Mutating a minibinder against a Pseudomonas aeruginosa ACT domain-containing protein

Target sequence: CRASAWSPSTAARPWGRSSSIIVSMRNKPGALHELLVPFHNNGIDLTRIETRPSRSGKWTYVFFIDFVGHHKEPLIKDVLEKIGQEAVALKVLGSYPKAVL

Starting binder sequence: QASAEFYRILSQDHDHLRYAFGASRSLDPDRVFELSQYPNVVVESLTRGRNSLSLRLVEKDGKALLIDLRFEDDDGEPEPIMRARFGDARSLRQ

The two are predicted to dock like this:
Amino acid sequence: CRASAWSPSTAARPWGRSSSIIVSMRNKPGALHELLVPFHNNGIDLTRIETRPSRSGKWTYVFFIDFVGHHKEPLIKDVLEKIGQEAVALKVLGSYPKAVL
Amino acid sequence: QASAEFYRILSQDHDHLRYAFGASRSLDPDRVFELSQYPNVVVESLTRGRNSLSLRLVEKDGKALLIDLRFEDDDGEPEPIMRARFGDARSLRQ
Repeated sequence: CRASAWSPSTAARPWGRSSSIIVSMRNKPGALHELLVPFHNNGIDLTRIETRPSRSGKWTYVFFIDFVGHHKEPLIKDVLEKIGQEAVALKVLGSYPKAVL
Repeated sequence: QASAEFYRILSQDHDHLRYAFGASRSLDPDRVFELSQYPNVVVESLTRGRNSLSLRLVEKDGKALLIDLRFEDDDGEPEPIMRARFGDARSLRQ
């Protein structure tokens, strides 16, 4: 229940956490769309995207993605697991505080 | 939160960006990102380089998207590199 000891994924993020991941995908039609849909459908705000061709070949692309949320939150873990099932590789770089003055 | 329109603009895959770049060669944002189909999106600032395009897009609700797009020509097969950042128009910096 939400009333228990802690709800890390809710509006109780006054300091905010963001996460960064690296995802390698095969270069095929709709790859970027398929990558972004789970974030959009689950209401996870993207803050940064960078796309580059993979150094290992031109059949894959590498995406650097930052989003709002901690990578250990249950919703985030579920989304990253779904993406990881379709990706060539997925690496969580970590979670960090949003820009603090 | 990113708007649905910003998600649609960025959901284009790399083959689309290569095709649009090849077809236009001008780095015209309406050709590369098909911005004409998004009437609520305004190009607030635009910078063009030889093979690059930097856009600041805003919507009336205060959302902003910064796009930096660069193509590197490789024997006629340009390599698209895209960097995008989302945020509130008042706080998102270039």

The target is an ACT domain-containing protein from Pseudomonas aeruginosa, or possibly one domain of it. The site centers on a target strand running from Thr47 to Pro53, which pairs with strand 4 of the 94-residue binder through backbone hydrogen bonds. Alongside it, binder helix 1 meets target Pro29, His33, His40 and Tyr61.

All structures and binding effects here are computed estimates that experiments would have to confirm. Each mutant is made from the current lead, the best binder so far. Residues belong to the binder unless marked as the target's.

Mutant 1. His14 to Phe replaces a helix 1 residue that hydrogen-bonds to target Thr51 and touches target Tyr61. Phe86 to Trp enlarges a strand 4 ring lying against target Leu46, Thr47 and Ile49. Together, these changes decrease the binder's predicted affinity. No reliable bound arrangement emerges; a lost hydrogen bond or an oversized ring could be responsible.

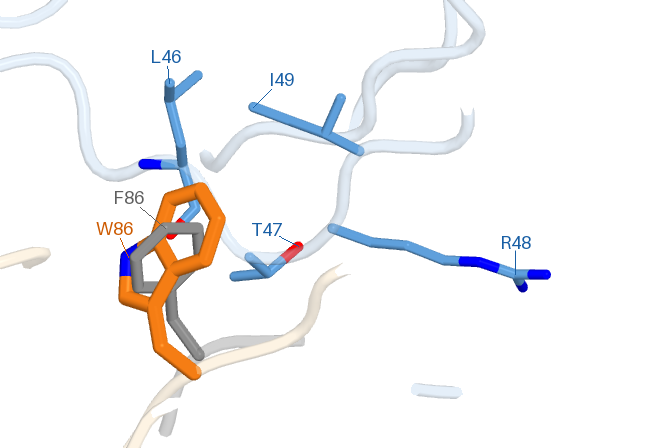
Phe86 to Trp beside target Leu46, Thr47 and Ile49, with the old side chain gray, the new one orange and target residues blue. Each close-up shows one of several predicted models, with close polar atoms joined by dashes; the discussion ignores those that don't recur across predictions.

Mutant 2. Asp13, in helix 1, touches target Pro29 and hydrogen-bonds to the backbone of target Gly30. On strand 4, Ile81 meets target Arg52, and Ala84 pairs with target Ile49. Asp13 to Gln, Ile81 to Thr and Ala84 to Asn yield a binder predicted to grip far less firmly than the current lead. Its placement is uncertain, but polar side chains may suit this strand poorly.

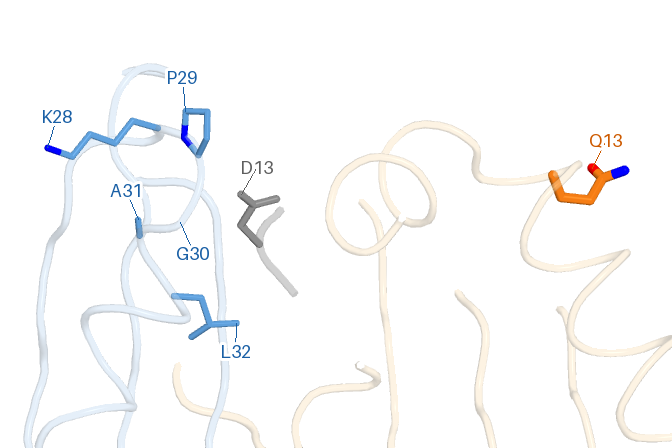
Asp13 to Gln, overlaid on the earlier pose near target Pro29 and Gly30.

Mutant 3. Change: Asp15 to Glu, at a helix 1 position that only grazes target Asn27. Predicted effect on the binder's hold: tighter. Glu15 makes the same marginal contact, so the interface offers no explanation, though glutamate generally suits helices better. This mutant becomes the current lead.

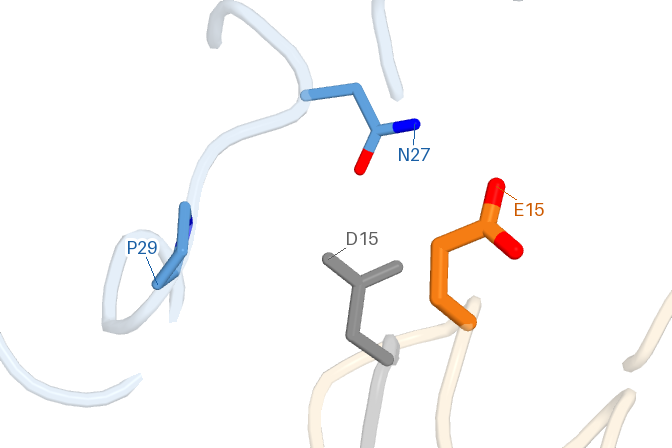
Asp15 to Glu near target Asn27 and Pro29.

Mutant 4. Glu79 to Leu alters a strand 4 residue resting on target Pro53. The change sharply decreases predicted affinity, leaving no dependable model of the complex. The negative charge may matter here, perhaps because target Arg52 is nearby.

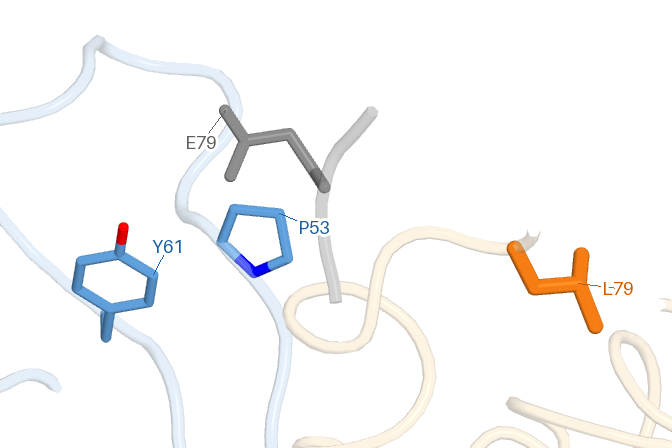
Glu79 to Leu, overlaid on the earlier pose near target Pro53 and Tyr61.

Mutant 5. Along strand 4, Arg83 forms a salt bridge with target Glu50, Ala84 pairs with target Ile49, and Arg85 leans on target Arg48. Arg83 to Ser, Ala84 to Gly and Arg85 to Met yield a binder expected to grip much less firmly. Its contacts are unresolved; flexible glycine may weaken the strand, while serine cannot keep the bridge.

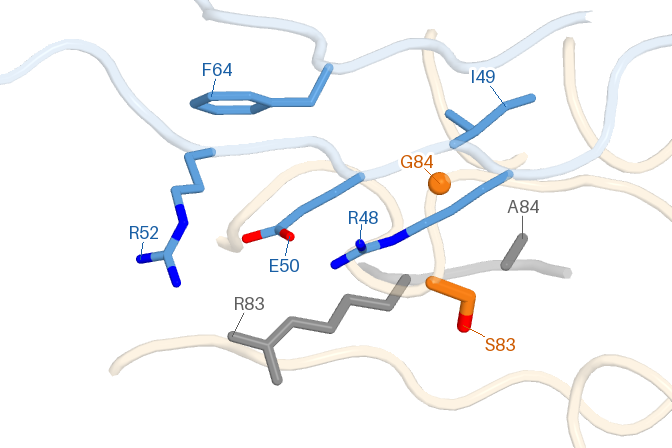
Arg83 to Ser and Ala84 to Gly, overlaid on the earlier pose near target Arg48, Ile49 and Glu50.

Mutant 6. Changes: Gln1 to Asn, at the chain's start, where it hydrogen-bonds to target His40 and touches target Gly43, and Ser11 to Leu, where helix 1 meets target His33. Predicted hold: far looser. The binder cannot be placed reliably. Leucine may crowd the helix, or asparagine may fall short of its partner.

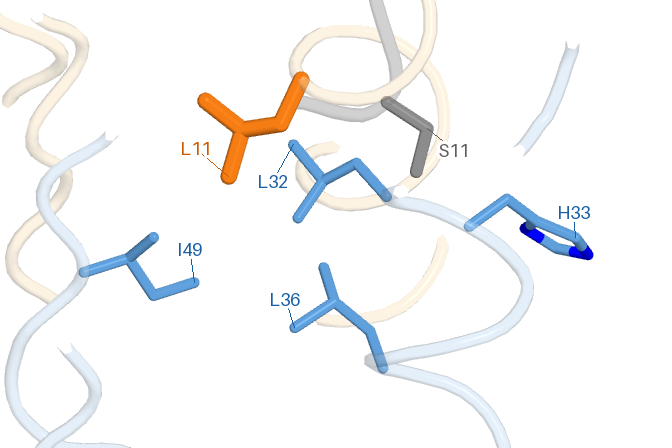
Ser11 to Leu, overlaid on the earlier pose near target Leu32, His33 and Leu36.

Mutant 7. Glu15 to Asp comes with Pro80 to Leu and Arg83 to Gly. Glu15 skims target Asn27, Pro80 on strand 4 skims target Thr51 through Pro53, and Arg83 bridges to target Glu50. The combination greatly decreases computed affinity, with no clear binding mode. Undoing the earlier gain and putting glycine in the strand probably both contribute.

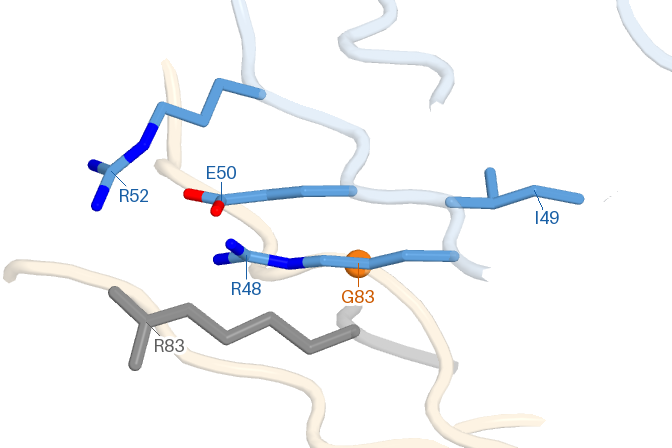
Arg83 to Gly, overlaid on the earlier pose near target Arg48, Glu50 and Arg52.

Mutant 8. Ser11 to Ala, against target His33, yields a binder predicted to grip less firmly than the current lead. Alanine keeps that contact, and Arg83 is no longer close to the like charge of target Arg48. Neither explains the decline, although the serine hydroxyl may suit its polar neighbor.

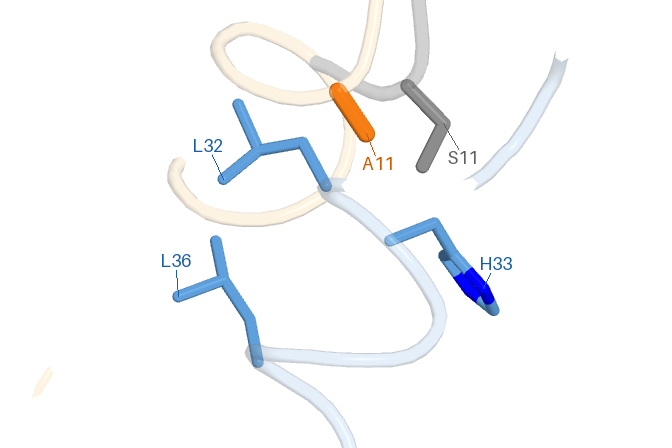
Ser11 to Ala beside target Leu32, His33 and Leu36.

Mutant 9. Changes: Gln37 to Arg in a loop and Asp74 to Leu in strand 3, where neither original residue steadily touches the target. Modelled hold: tighter. Arg37 still has no steady partner, but Leu74 reaches target Pro53. That nonpolar contact is a plausible cause, though neither mutation is tested alone. Both enter the current lead.

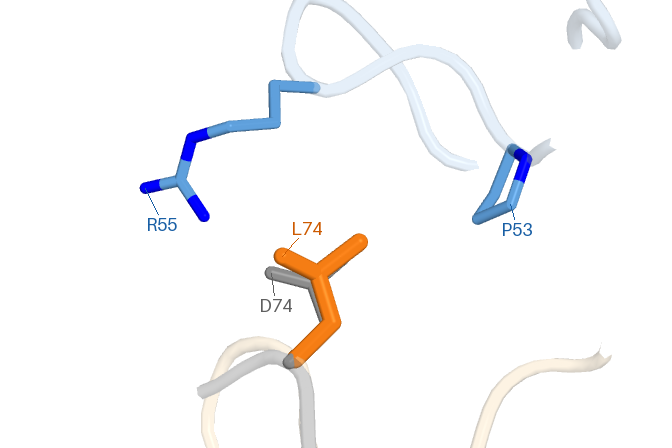
Asp74 to Leu beside target Pro53 and Arg55.

Mutant 10. Ala84 to Tyr enlarges a residue that meets target Ile49 through backbone pairing. The change strongly decreases predicted affinity. Yet tyrosine keeps the pairing and presses against target Ile49, while helix 1 gains contacts with target His33, Leu36 and Thr51. The contacts do not account for the loss; the large ring may introduce strain.

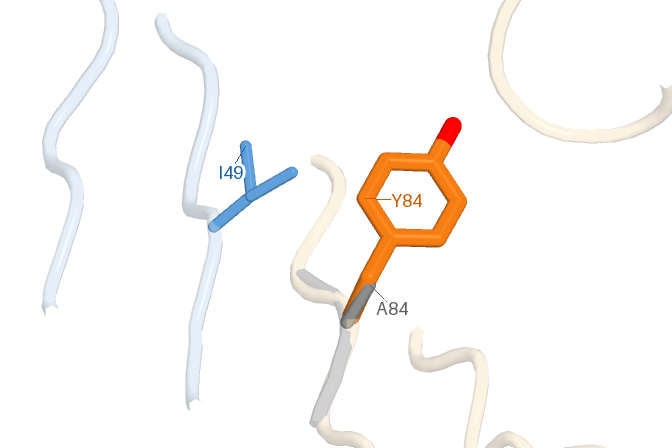
Ala84 to Tyr beside target Ile49.

Mutant 11. Ile81 rests on target Arg52, while Arg83 sits near that same positive charge and bridges to target Glu50. Ile81 to Leu and Arg83 to Tyr yield a binder expected to grip less firmly. Leu81 shifts to target Pro53, and Tyr83 lies against target Arg48 and Glu50 without a salt bridge. Either could be responsible; leucine also favors strands less than isoleucine does.

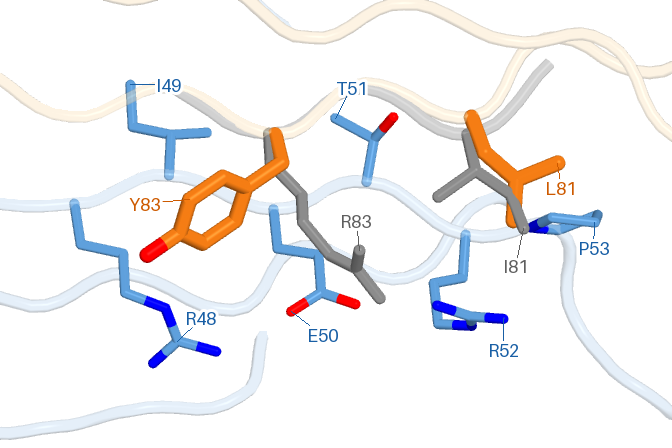
Ile81 to Leu and Arg83 to Tyr along target Arg48 through Pro53.

Mutant 12. Changes: Asp13 to Tyr, at target Pro29 and Gly30; Leu69 to Trp, on strand 3 without a steady target contact; and Glu79 to Leu, at target Pro53. Predicted hold: much looser. No trustworthy complex results. Leu79, already costly alone, may be explanation enough.

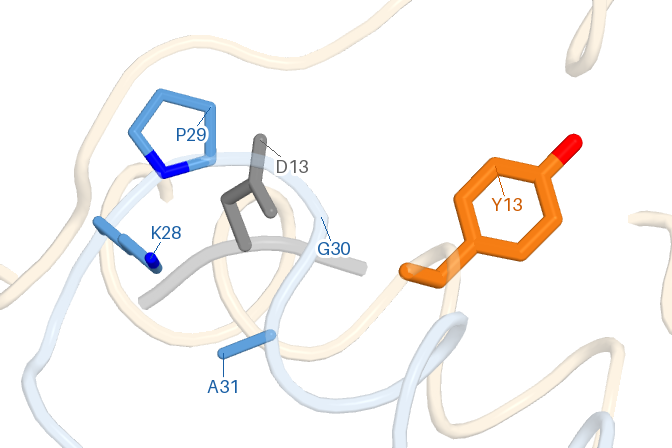
Asp13 to Tyr, overlaid on the earlier pose near target Pro29 and Gly30.

Mutant 13. Leu10 to Glu alters a helix 1 residue brushing target Leu32 and Ile49, His14 to Gly removes a ring touching target Tyr61, and Phe86 to His replaces the ring on target Leu46, Thr47 and Ile49. Predicted affinity decreases steeply, and the bound geometry is uncertain. Polar groups probably suit these nonpolar surfaces poorly, and glycine may destabilize the helix.

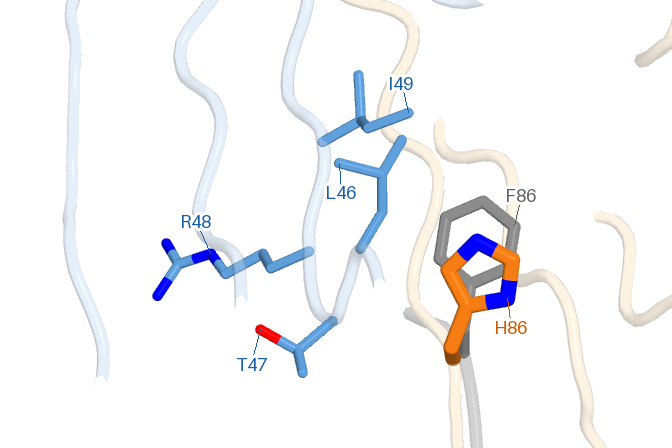
Phe86 to His, overlaid on the earlier pose near target Leu46, Thr47 and Ile49.

Mutant 14. Met82 to Phe, where strand 4 pairs with target Thr51, yields a binder predicted to grip far less firmly. The ring contacts target Leu32 and Thr51 and the pairing survives, but Asp13 loses its hydrogen bond to target Gly30 and Arg83 its bridge to target Glu50. The rigid ring may push the surrounding interface out of position.

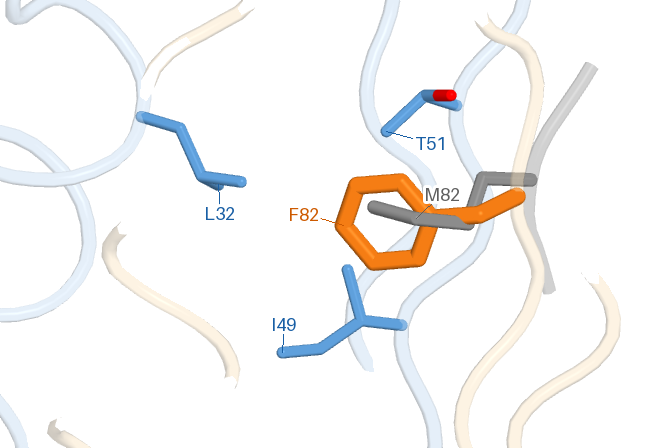
Met82 to Phe beside target Leu32, Ile49 and Thr51.

Mutant 15. Changes: Asp13 to Ala, at target Pro29 and Gly30; Arg83 to Tyr, at the bridge to target Glu50; and Ala84 to Val, opposite target Ile49. Predicted hold: far tighter. Ala13 has no steady contact, Tyr83 rests on target Glu50, and Val84 adds side-chain contact with target Ile49. His14 now also lies against target Leu32 and Thr51, and Glu15 against target Pro29, while Leu74 leaves target Pro53 and Arg85 leaves target Arg48. Compact, strand-favoring valine may fit where tyrosine does not, but no single mutation can be credited. All three enter the current lead.

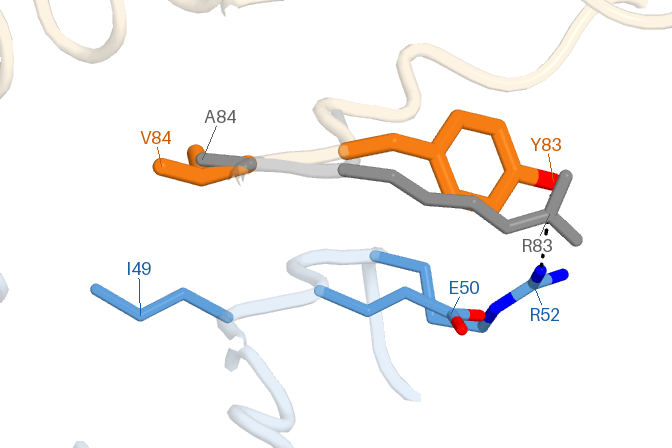
Arg83 to Tyr and Ala84 to Val beside target Ile49, Glu50 and Arg52.

Mutant 16. In helix 1, Tyr7 to Asn removes a ring covering target Leu36, His40 and Leu46, and Ser11 to Arg enlarges the residue facing target His33. The pair greatly decreases predicted affinity, and the new contacts cannot be assigned. Lost nonpolar packing and crowding are both plausible causes.

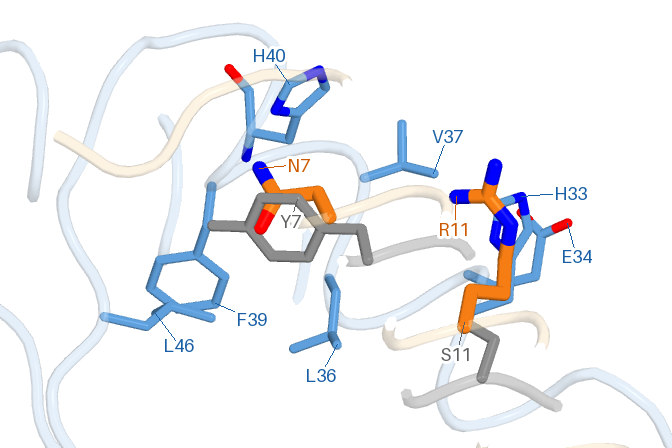
Tyr7 to Asn and Ser11 to Arg, overlaid on the earlier pose near target His33, Leu36, His40 and Leu46.

Mutant 17. Glu15 now touches target Pro29 and hydrogen-bonds to the backbone of target Gly30. Glu15 to Trp yields a binder expected to grip much less firmly than the current lead. Tryptophan keeps the proline contact but loses the hydrogen bond, and His14 disengages from target Thr51, although Arg18 gains contact with target Asn27. This target loop probably prefers a hydrogen-bond acceptor to a bulky ring.

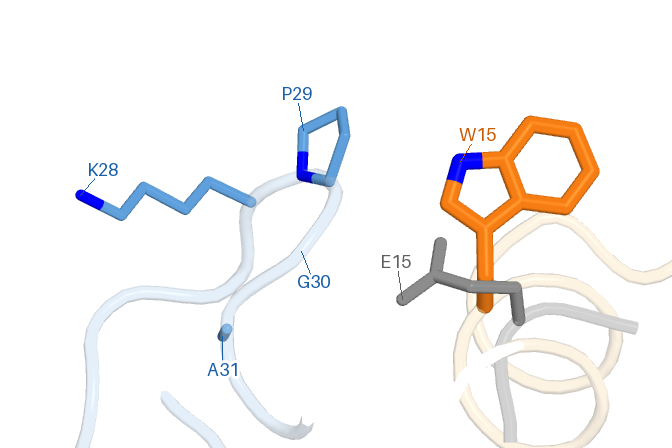
Glu15 to Trp beside target Lys28 through Ala31.

The best design overall is mutant 15, predicted to bind far better than the start. It carries Asp13 to Ala, Asp15 to Glu, Gln37 to Arg, Asp74 to Leu, Arg83 to Tyr and Ala84 to Val.

Final binder sequence: QASAEFYRILSQAHEHLRYAFGASRSLDPDRVFELSRYPNVVVESLTRGRNSLSLRLVEKDGKALLIDLRFEDLDGEPEPIMYVRFGDARSLRQ

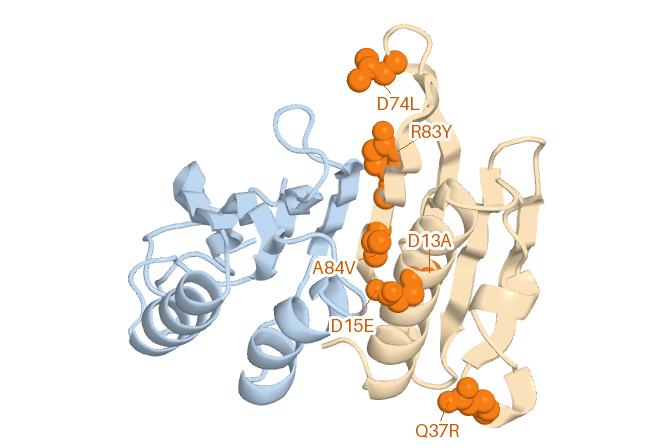
The final complex, with the target pale blue, the binder pale orange and side chains that differ from the start as orange spheres.

The predictions favor a binder whose positions 82, 84 and 86 pair with the backbone of target Thr51, Ile49 and Thr47. They prefer flexible methionine at 82, compact valine at 84 and nonpolar phenylalanine at 86. Nearby, acidic Glu79 forms a salt bridge with target Arg52 in the final model, Ile81 lies against the same arginine, and Leu74 meets target Arg55. Position 83 can give up its salt bridge for a tyrosine, at least alongside Ala13 and Val84.

On helix 1, the predictions favor aromatic Tyr7 over target Leu36, His40 and Leu46, small polar Ser11 at target His33, and hydrogen bonds from His14 to target Thr51 and from Glu15 to target Gly30. They argue against large rings at 15, 82 and 84, leucine at 79 and, less certainly, glycine in the pairing strand. Extra contacts alone do not ensure better predicted binding when a side chain is too large for its place.